The binder covered the N-terminal residues of a RES domain-containing protein from Pseudomonadota, one face of the helix that followed, and nearby loop and strand residues. This surface mixed nonpolar side chains with charged groups and exposed backbone. The binder was a nanobody of 122 residues.

Target sequence: MEVRNTQQRLEVAAIHRWSVAQVRLGLLEESPNWDADSPWHNSRFRDPASGQAWVVYVADHAWSGEVRLLDGRAPG

Starting nanobody: QVQLVESGGGSAQPGGSLRLSCAVSGSISGIYSLGWFRQAPGKQRELVARILAASGSPNYADSVKGRFTISRDNGWNTVYLQSNSLKPEDSAVYYCNVNTFDYSRGYADIYWGQGTQVTVSS

The predicted pose of the binder on its target:
Amino acid sequence: MEVRNTQQRLEVAAIHRWSVAQVRLGLLEESPNWDADSPWHNSRFRDPASGQAWVVYVADHAWSGEVRLLDGRAPG
Amino acid sequence: QVQLVESGGGSAQPGGSLRLSCAVSGSISGIYSLGWFRQAPGKQRELVARILAASGSPNYADSVKGRFTISRDNGWNTVYLQSNSLKPEDSAVYYCNVNTFDYSRGYADIYWGQGTQVTVSS
């Protein structure tokens, strides 16, 4: 099982909560406000074991949020 | 219901070996990674080793590289930690860990075993 692209609210929330828990365990790296130009709160997560990275755009009452897989590039 | 049961802990002399096993039972879907953490008295729990399910790639703490080897069976029923060249600083409770995503239910979980004690005499 791998992290996948999603815009479904429950999946976004679950992946976000899980990613934060993994950071607390020292298993993932987090870059807060990775997309500084976005109007949405966001964080980039990276698993150093695979090099896979994803950004989570946090849902609000009007939007389900998004998880987007990255090609490993930093913004800007 | 998911259960993780560790075994294979015990006492060893410095330079000795132990093989830890973690039996994974119950209905698990969406395994992301399987692995081992450890916690010594007065210290925070730390990663020892893990395998990413998709690639099979292992990941090790620097303190155990070259001495410990993580592996698993093809059915993901058991995760092993072959712990060689043991040192007194390896003494800790070792915990099995499984991390999952369940996209069909919109949630993810982190599972822990009960722990197994490893004691390396000083």
């Amino acid at each position: 099982m791998e992290v996948r692209n999603t815009q479904q609210r429950l999946e976004v929330a679950a992946i976000h909560r899980w990613s934060v828990a993994q950071v607390r365990l020292g298993l993932l790296e987090e870059s807060p406000n990775w997309d500084a130009d976005s109007p949405w709160h966001n964080s980039r997560f990276r698993d150093p074991a695979s090099g896979q990275a994803w950004v989570v755009y946090v849902a609000d009452h009007a939007w389900s949020g998004e998880v987007r897989l990255l090609d490993g590039r930093a913004p800007g | 219901q998911v259960q993780l049961v560790e075994s294979g802990g015990g006492s060893a002399q410095p330079g000795g070996s132990l093989r830890l096993s973690c039996a994974v039972s119950g209905s698990i879907s969406g395994i992301y990674s399987l692995g081992w953490f450890r916690q010594a008295p007065g210290k925070q729990r730390e990663l020892v080793a893990r395998i990413l399910a998709a690639s099979g790639s292992p990941n090790y703490a620097d303190s155990v590289k070259g001495r410990f080897t993580i592996s698993r069976d093809n059915g993901w029923n058991t995760v092993y930690l072959q712990s060689n060249s043991l040192k007194p600083e390896d003494s800790a409770v070792y915990y099995c860990n499984v991390n999952t995503f369940d996209y069909s239910r919109g949630y993810a979980d982190i599972y822990w075993g009960q722990g197994t004690q490893v004691t390396v005499s000083s």

All structures and outcomes were computed, and none was confirmed by experiment. Numbering ran sequentially along each chain rather than by an antibody scheme. Each candidate added a mutation to the working design, the best nanobody so far, and was compared with it.

## Candidate 1: Leu52 to Ala

Leu52, in the binder's CDR2, rested against the target's Asp47, Ala49 and Ser50. With Ala there, predicted binding weakened sharply. No reliable complex emerged, suggesting that a methyl group was too small to cover this patch.

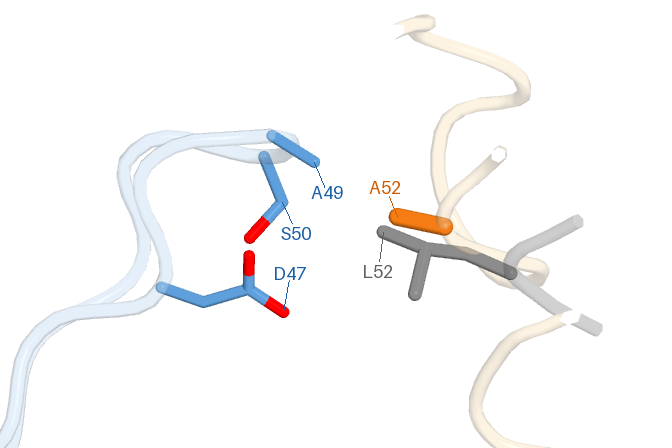
Leu52 to Ala beside Asp47, Ala49 and Ser50, with the old side chain gray, the new one orange and target residues blue. Here and below, any dashes link polar atoms that lie close in one sampled model; the text goes by what most predictions agree on, which may be fewer bonds.

## Candidate 2: Leu34 to Ile

Leu34, in CDR1, made no lasting contact with the target. Under the Ile variant, the modelled interaction was essentially unaffected. Ile also stayed clear of the target, which probably explained the tolerance, although the binder's Leu52 lost its contact with target Asp47.

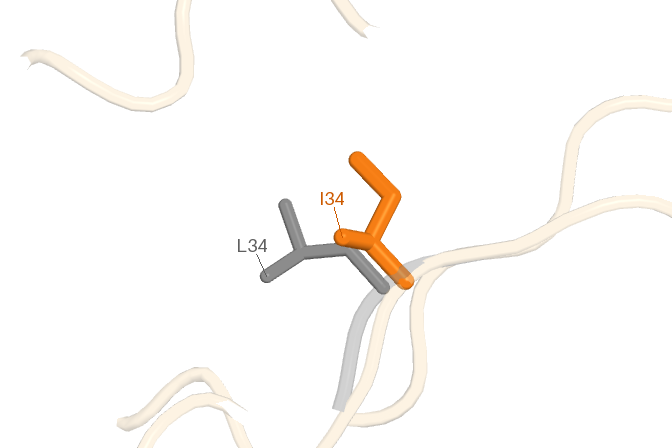
Leu34 to Ile, with no target residue close enough to show.

## Candidate 3: Arg50 to Lys

Arg50, in CDR2, lay against the target's Leu27, hydrogen-bonded to its backbone and formed a salt bridge with target Asp47. With Lys, predicted binding deteriorated severely, and the binder's placement became uncertain. Lys kept the charge, but its single amino group probably could not span both partners as the broad guanidinium had.

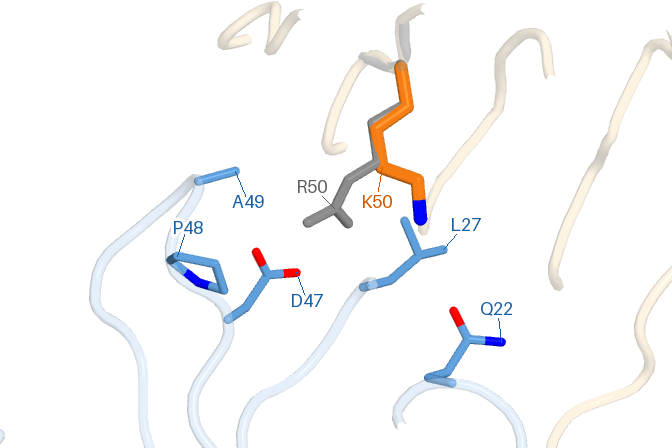
Arg50 to Lys, laid onto the earlier pose, near target Leu27 and Asp47.

## Candidate 4: Ser33 to Thr

Ser33, in CDR1, had no persistent partner on the target. The prediction for Thr was much worse binding, with no dependable pose. The contacts did not explain this; the added methyl may have crowded the binder's own loop.

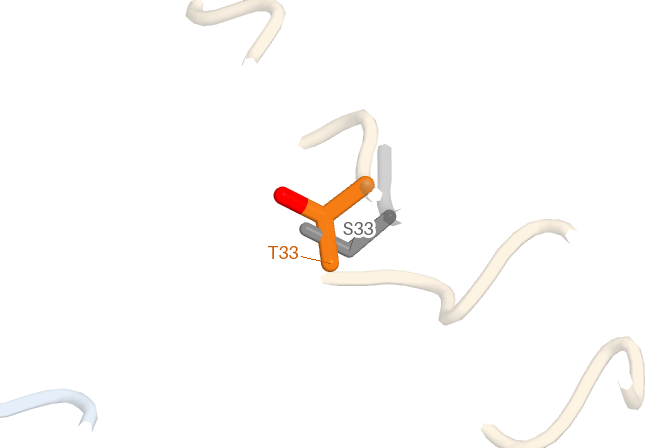
Ser33 to Thr, with no target residue within drawing range.

## Candidate 5: Tyr107 to Gln

Tyr107, in CDR3, only grazed the target's Ala14. The computed outcome for Gln was strongly positive, and the mutation entered the working design. Gln held no regular target contact, while the binder's Asn99 gained packing against target Gln22. Removing a bulky, little-used ring may have let the loop settle, though the contacts hardly accounted for so large a gain.

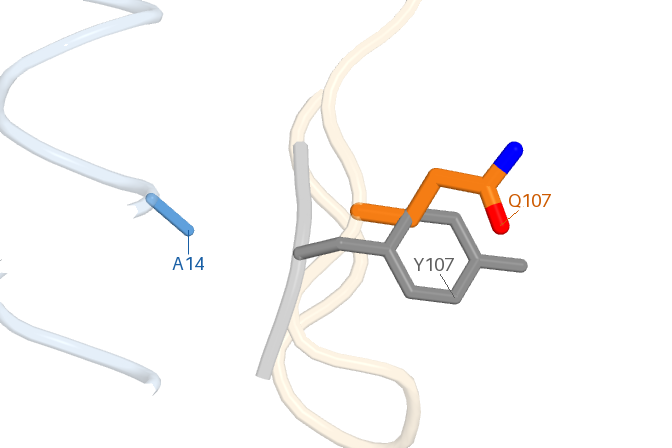
Tyr107 to Gln near target Ala14.

## Candidate 6: Tyr32 to Asn

Tyr32, in CDR1, leaned on the target's Met1 and Trp18 and hydrogen-bonded to its Asp47. The Asn variant was predicted to be a far worse binder than the working design. It had no well-defined docking position, presumably because a short amide could neither replace the ring's packing nor reach the carboxylate.

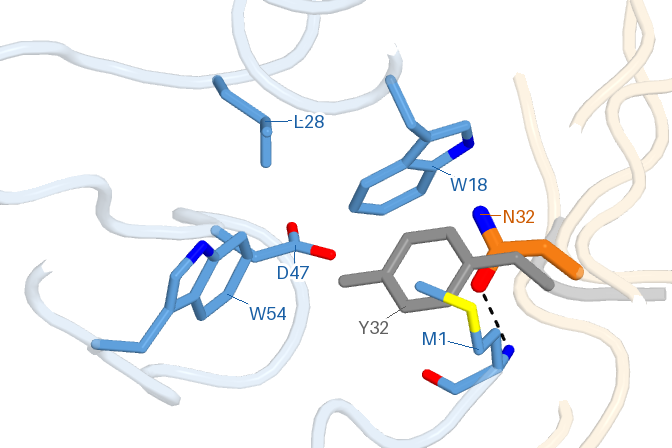
Tyr32 to Asn among target Met1, Trp18 and Asp47.

## Candidate 7: Ala108 to Gly

Ala108, in CDR3, sat against the target's Trp18. With Gly, predicted binding improved, and this mutation joined Gln107 in the working design. Gly only brushed Trp18, but the binder's Thr100 gained a backbone hydrogen bond to it. Elsewhere, binder Phe37 lost contact with target Leu25, and binder Tyr103 lost its hydrogen bond to the target's Glu2 backbone. Extra room or flexibility may have brought the loop's main chain closer to the tryptophan.

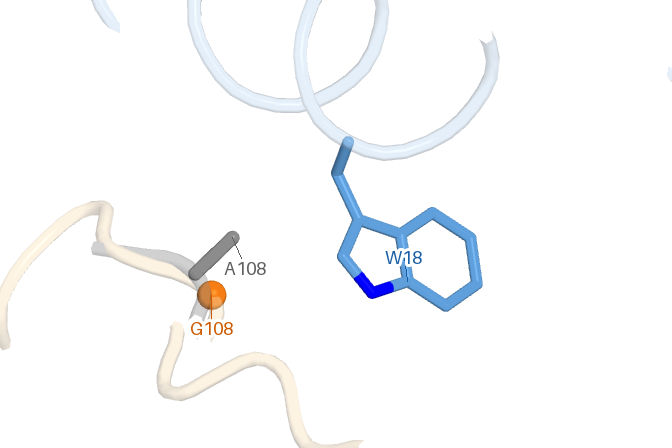
Ala108 to Gly beside target Trp18.

## Candidate 8: Ile110 to Leu

Ile110, in CDR3, touched the target's Leu25. Leu left the modelled interaction about the same and was not retained. It preserved that contact, while binder Trp112 lost its own with Leu25, and binder Asn99 traded packing for a hydrogen bond to target Gln22. The exact side-chain shape appeared to matter little.

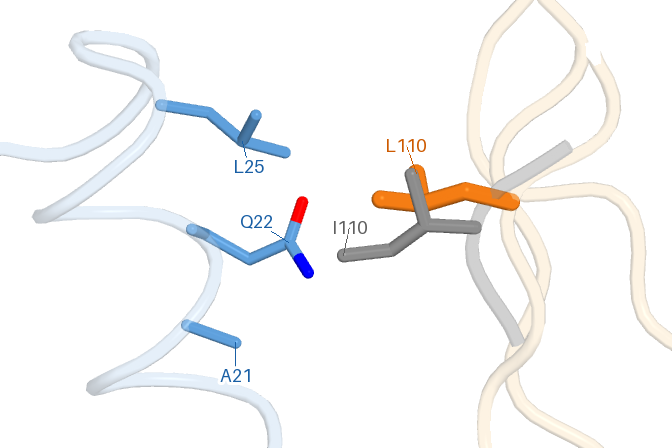
Ile110 to Leu near target Ala21, Gln22 and Leu25.

## Candidate 9: Pro58 to Phe

Pro58, in CDR2, skimmed the target's Ala49. With Phe, predicted binding persisted almost unchanged. The contact remained marginal, so the ring apparently found nothing to cover. A hydrogen bond from binder Asn99 to target Gln22 returned without evident benefit.

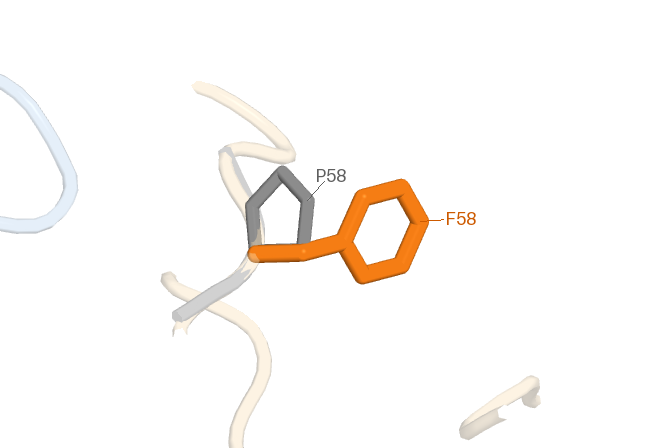
Pro58 to Phe, with no target residue near enough to appear.

## Candidate 10: Tyr103 to Ser

Tyr103, in CDR3, nestled among the target's Met1, Arg4, Glu11 and Ile15 and hydrogen-bonded to the Arg4 backbone. The forecast for Ser was much poorer binding. Ser touched and hydrogen-bonded to Glu11 alone, and the binder's Tyr32 and Phe101 both lost target Met1. The large ring had probably helped hold the target's N-terminus against the binder.

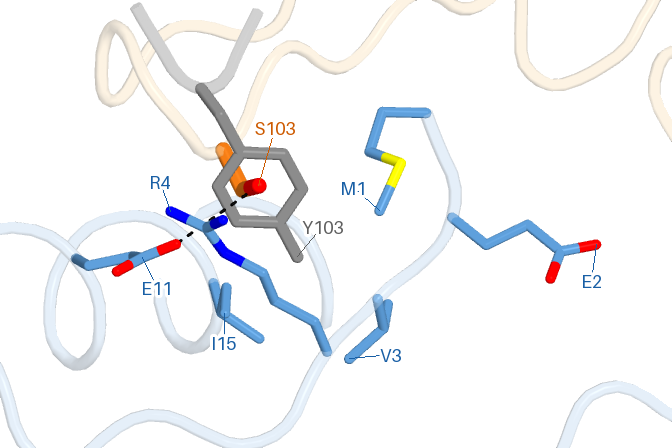
Tyr103 to Ser among target Met1, Arg4, Glu11 and Ile15.

## Candidate 11: Pro58 to Thr

The binder's Pro58 still lay at the fringe of target Ala49. The computed outcome for Thr was flat. Thr made the same faint contact, and binder Leu52 lost target Ser50. Together with the Phe result, this suggested a peripheral position that did not require proline's rigidity.

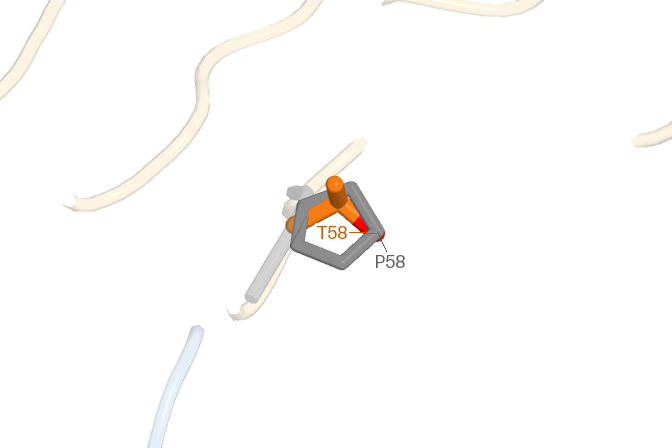
Pro58 to Thr, with no target residue close enough to draw.

## Candidate 12: Gly106 to Glu

Gly106, in CDR3, lightly touched the target's Ala14 and Arg17. The Glu variant was predicted to bind about as well as the working design. It reached target Leu10 but formed no salt bridge with Arg17, and this contact at the rim seemed to add little.

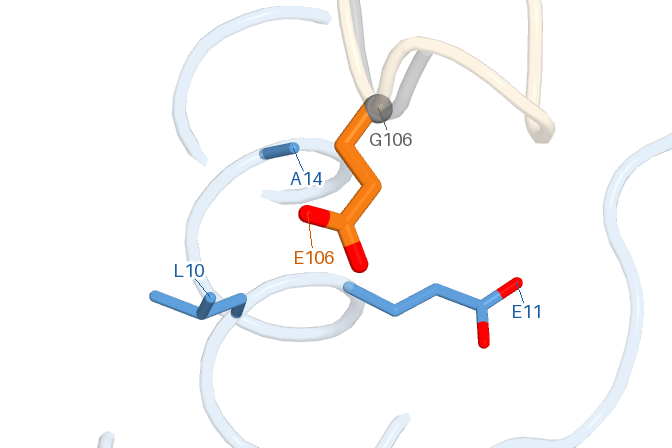
Gly106 to Glu near target Leu10, Glu11 and Ala14.

## Candidate 13: Phe101 to Arg

Phe101, in CDR3, filled a space bounded by the target's Met1, Ala14, Ile15 and Trp18. With Arg, predicted binding weakened greatly, and no trustworthy arrangement was found. Burying a charge among these nonpolar side chains was probably costly.

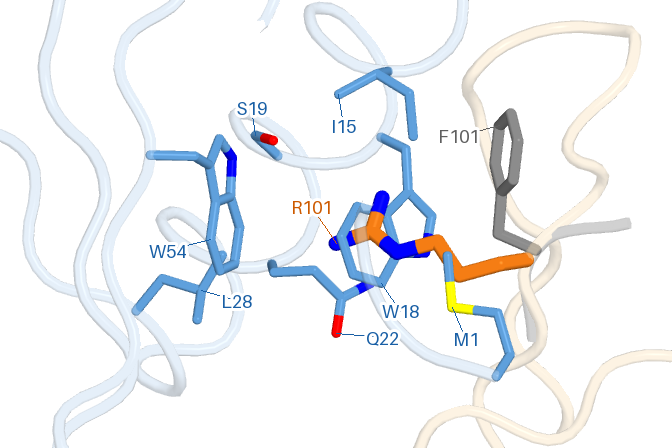
Phe101 to Arg, laid onto the earlier pose, near target Met1, Ile15 and Trp18.

## Candidate 14: Arg50 to Trp

The binder's Arg50 linked the target's Leu27 backbone to its Asp47. Under the Trp variant, the modelled interaction was heavily disfavored, leaving the pose unresolved. Trp offered bulk without charge and Lys had offered charge in another shape, so the site seemed to need arginine's combination of charge, reach and hydrogen-bond donors.

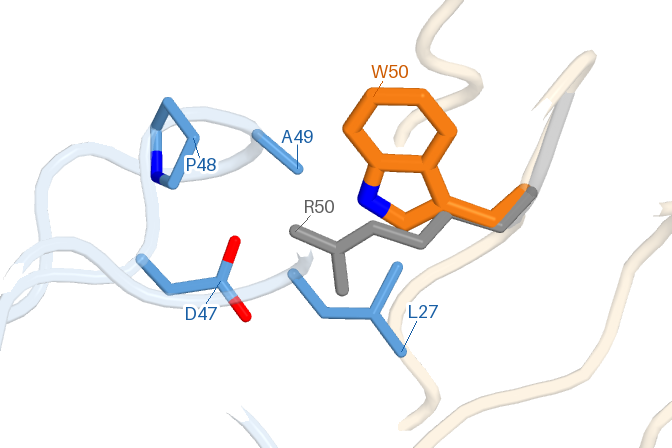
Arg50 to Trp, laid onto the earlier pose, near target Leu27 and Asp47.

## Candidate 15: Tyr103 to Phe

The binder's Tyr103 combined ring packing with a hydrogen bond to the target's Arg4 backbone. With Phe, predicted binding deteriorated, though less than with Ser. The ring still met target Met1, Arg4 and Ile15 and added Val3, but the hydrogen bond and the Glu11 contact disappeared. Ring and hydroxyl therefore both appeared to contribute.

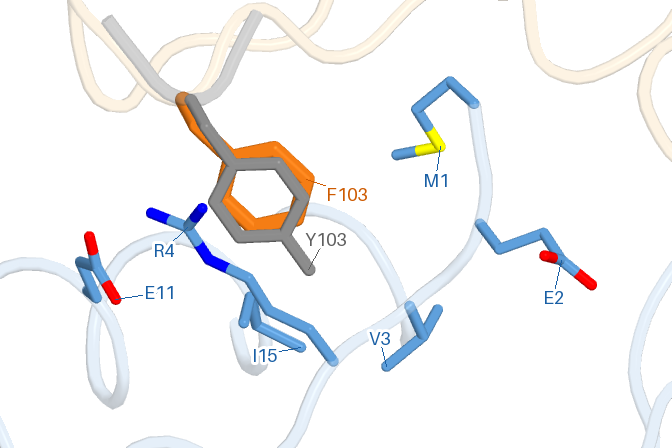
Tyr103 to Phe near target Met1, Val3, Arg4 and Ile15.

## Candidate 16: Gly106 to Asp

The binder's Gly106 had only glancing contact with target Ala14 and Arg17. The prediction for Asp was no appreciable change. Asp lay against the like-charged target Glu11, while binder Tyr103 regained its hydrogen bond to the target's Glu2 backbone. Since Glu had also been tolerated, water may have screened charges at this edge.

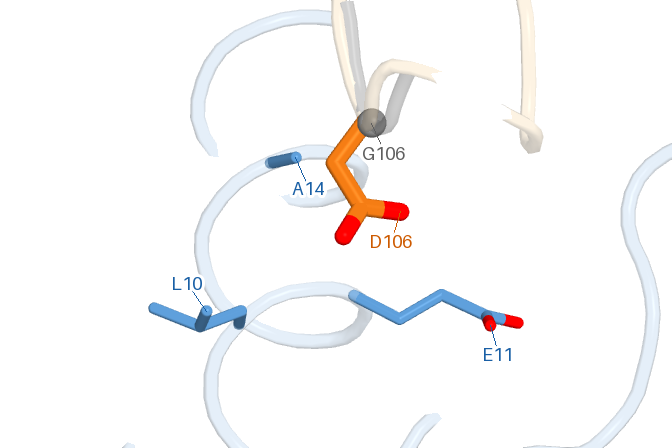
Gly106 to Asp near target Leu10, Glu11 and Ala14.

## Candidate 17: Phe101 to His

The binder's Phe101 was enclosed by target Met1, Ala14, Ile15 and Trp18. The computed outcome for His was strongly negative, and the complex could not be modelled reliably. His was aromatic but smaller and more polar; taken with Arg, it pointed to a need for a large nonpolar surface.

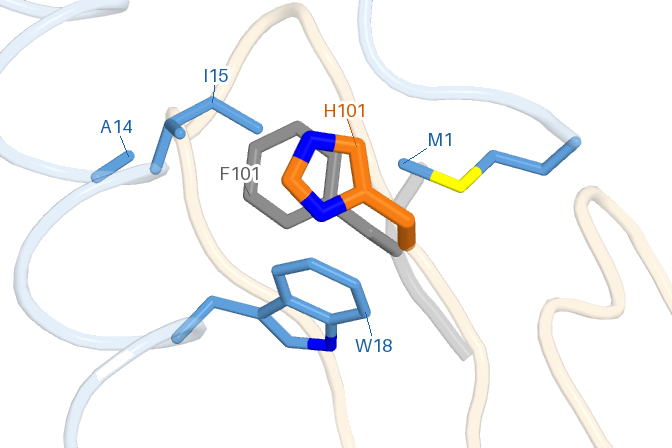
Phe101 to His, laid onto the earlier pose, among target Met1, Ala14, Ile15 and Trp18.

## Candidate 18: Ile110 to Ser

The binder's Ile110 rested on target Leu25. The Ser variant was predicted to be about as good a binder as the working design. Ser scarcely reached Leu25, so, as with Leu, the details of this contact appeared unimportant.

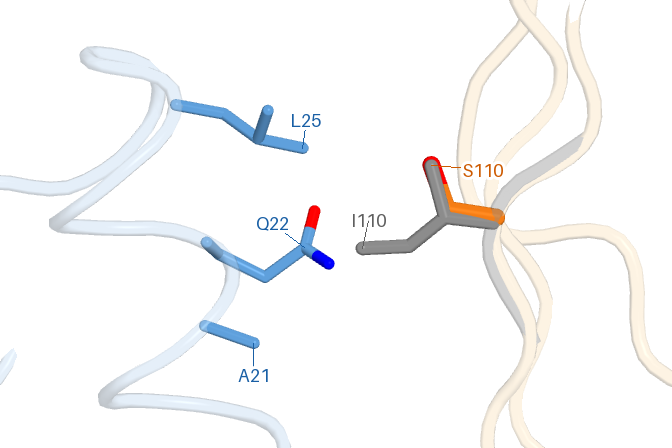
Ile110 to Ser near target Ala21, Gln22 and Leu25.

## Candidate 19: Ile31 to Asn

Ile31, in CDR1, formed a main-chain hydrogen bond with the backbone of target Met1. With Asn, predicted binding weakened drastically, and no credible pose remained. Asn had the same backbone groups, so the contact alone did not explain the loss. The branched, nonpolar side chain may have kept the loop in shape.

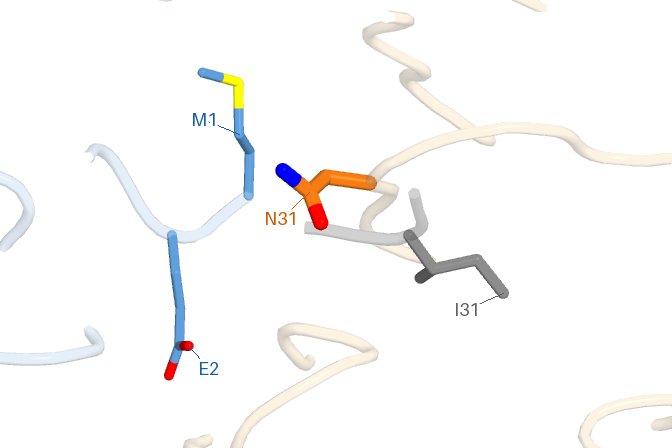
Ile31 to Asn beside target Met1 and Glu2.

## What the predictions favored

The best design carried Tyr107 to Gln and Ala108 to Gly. It had a confidently modelled interface and was predicted to bind far better than the starting nanobody.

Final sequence: QVQLVESGGGSAQPGGSLRLSCAVSGSISGIYSLGWFRQAPGKQRELVARILAASGSPNYADSVKGRFTISRDNGWNTVYLQSNSLKPEDSAVYYCNVNTFDYSRGQGDIYWGQGTQVTVSS

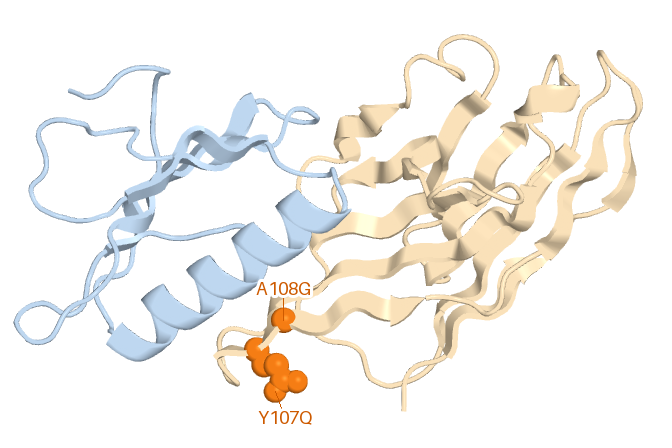
The final complex, with the target pale blue, the binder pale orange and side chains that differ from the start as orange spheres.

The predictions favored Phe at binder position 101 for the target's nonpolar patch around Ile15 and Trp18, and Tyr at 103 to supply both packing and a hydrogen bond near the target's N-terminus. Around target Asp47, they favored the binder's Tyr32 for its ring and hydroxyl, Arg50 for its salt bridge and its link to the target's Leu27 backbone, and Leu52 for nonpolar cover.

Beside these anchors, less bulk was preferred in CDR3, with Gln at 107 and Gly at 108. Binder positions 34, 58, 106 and 110 tolerated the mutations tried without predicted gain. The changes to avoid were shrinking the anchors, placing polar groups at 101, or altering Arg50, Ile31 or Ser33, where even a conservative exchange or a change away from any direct side-chain contact could bring a large predicted loss.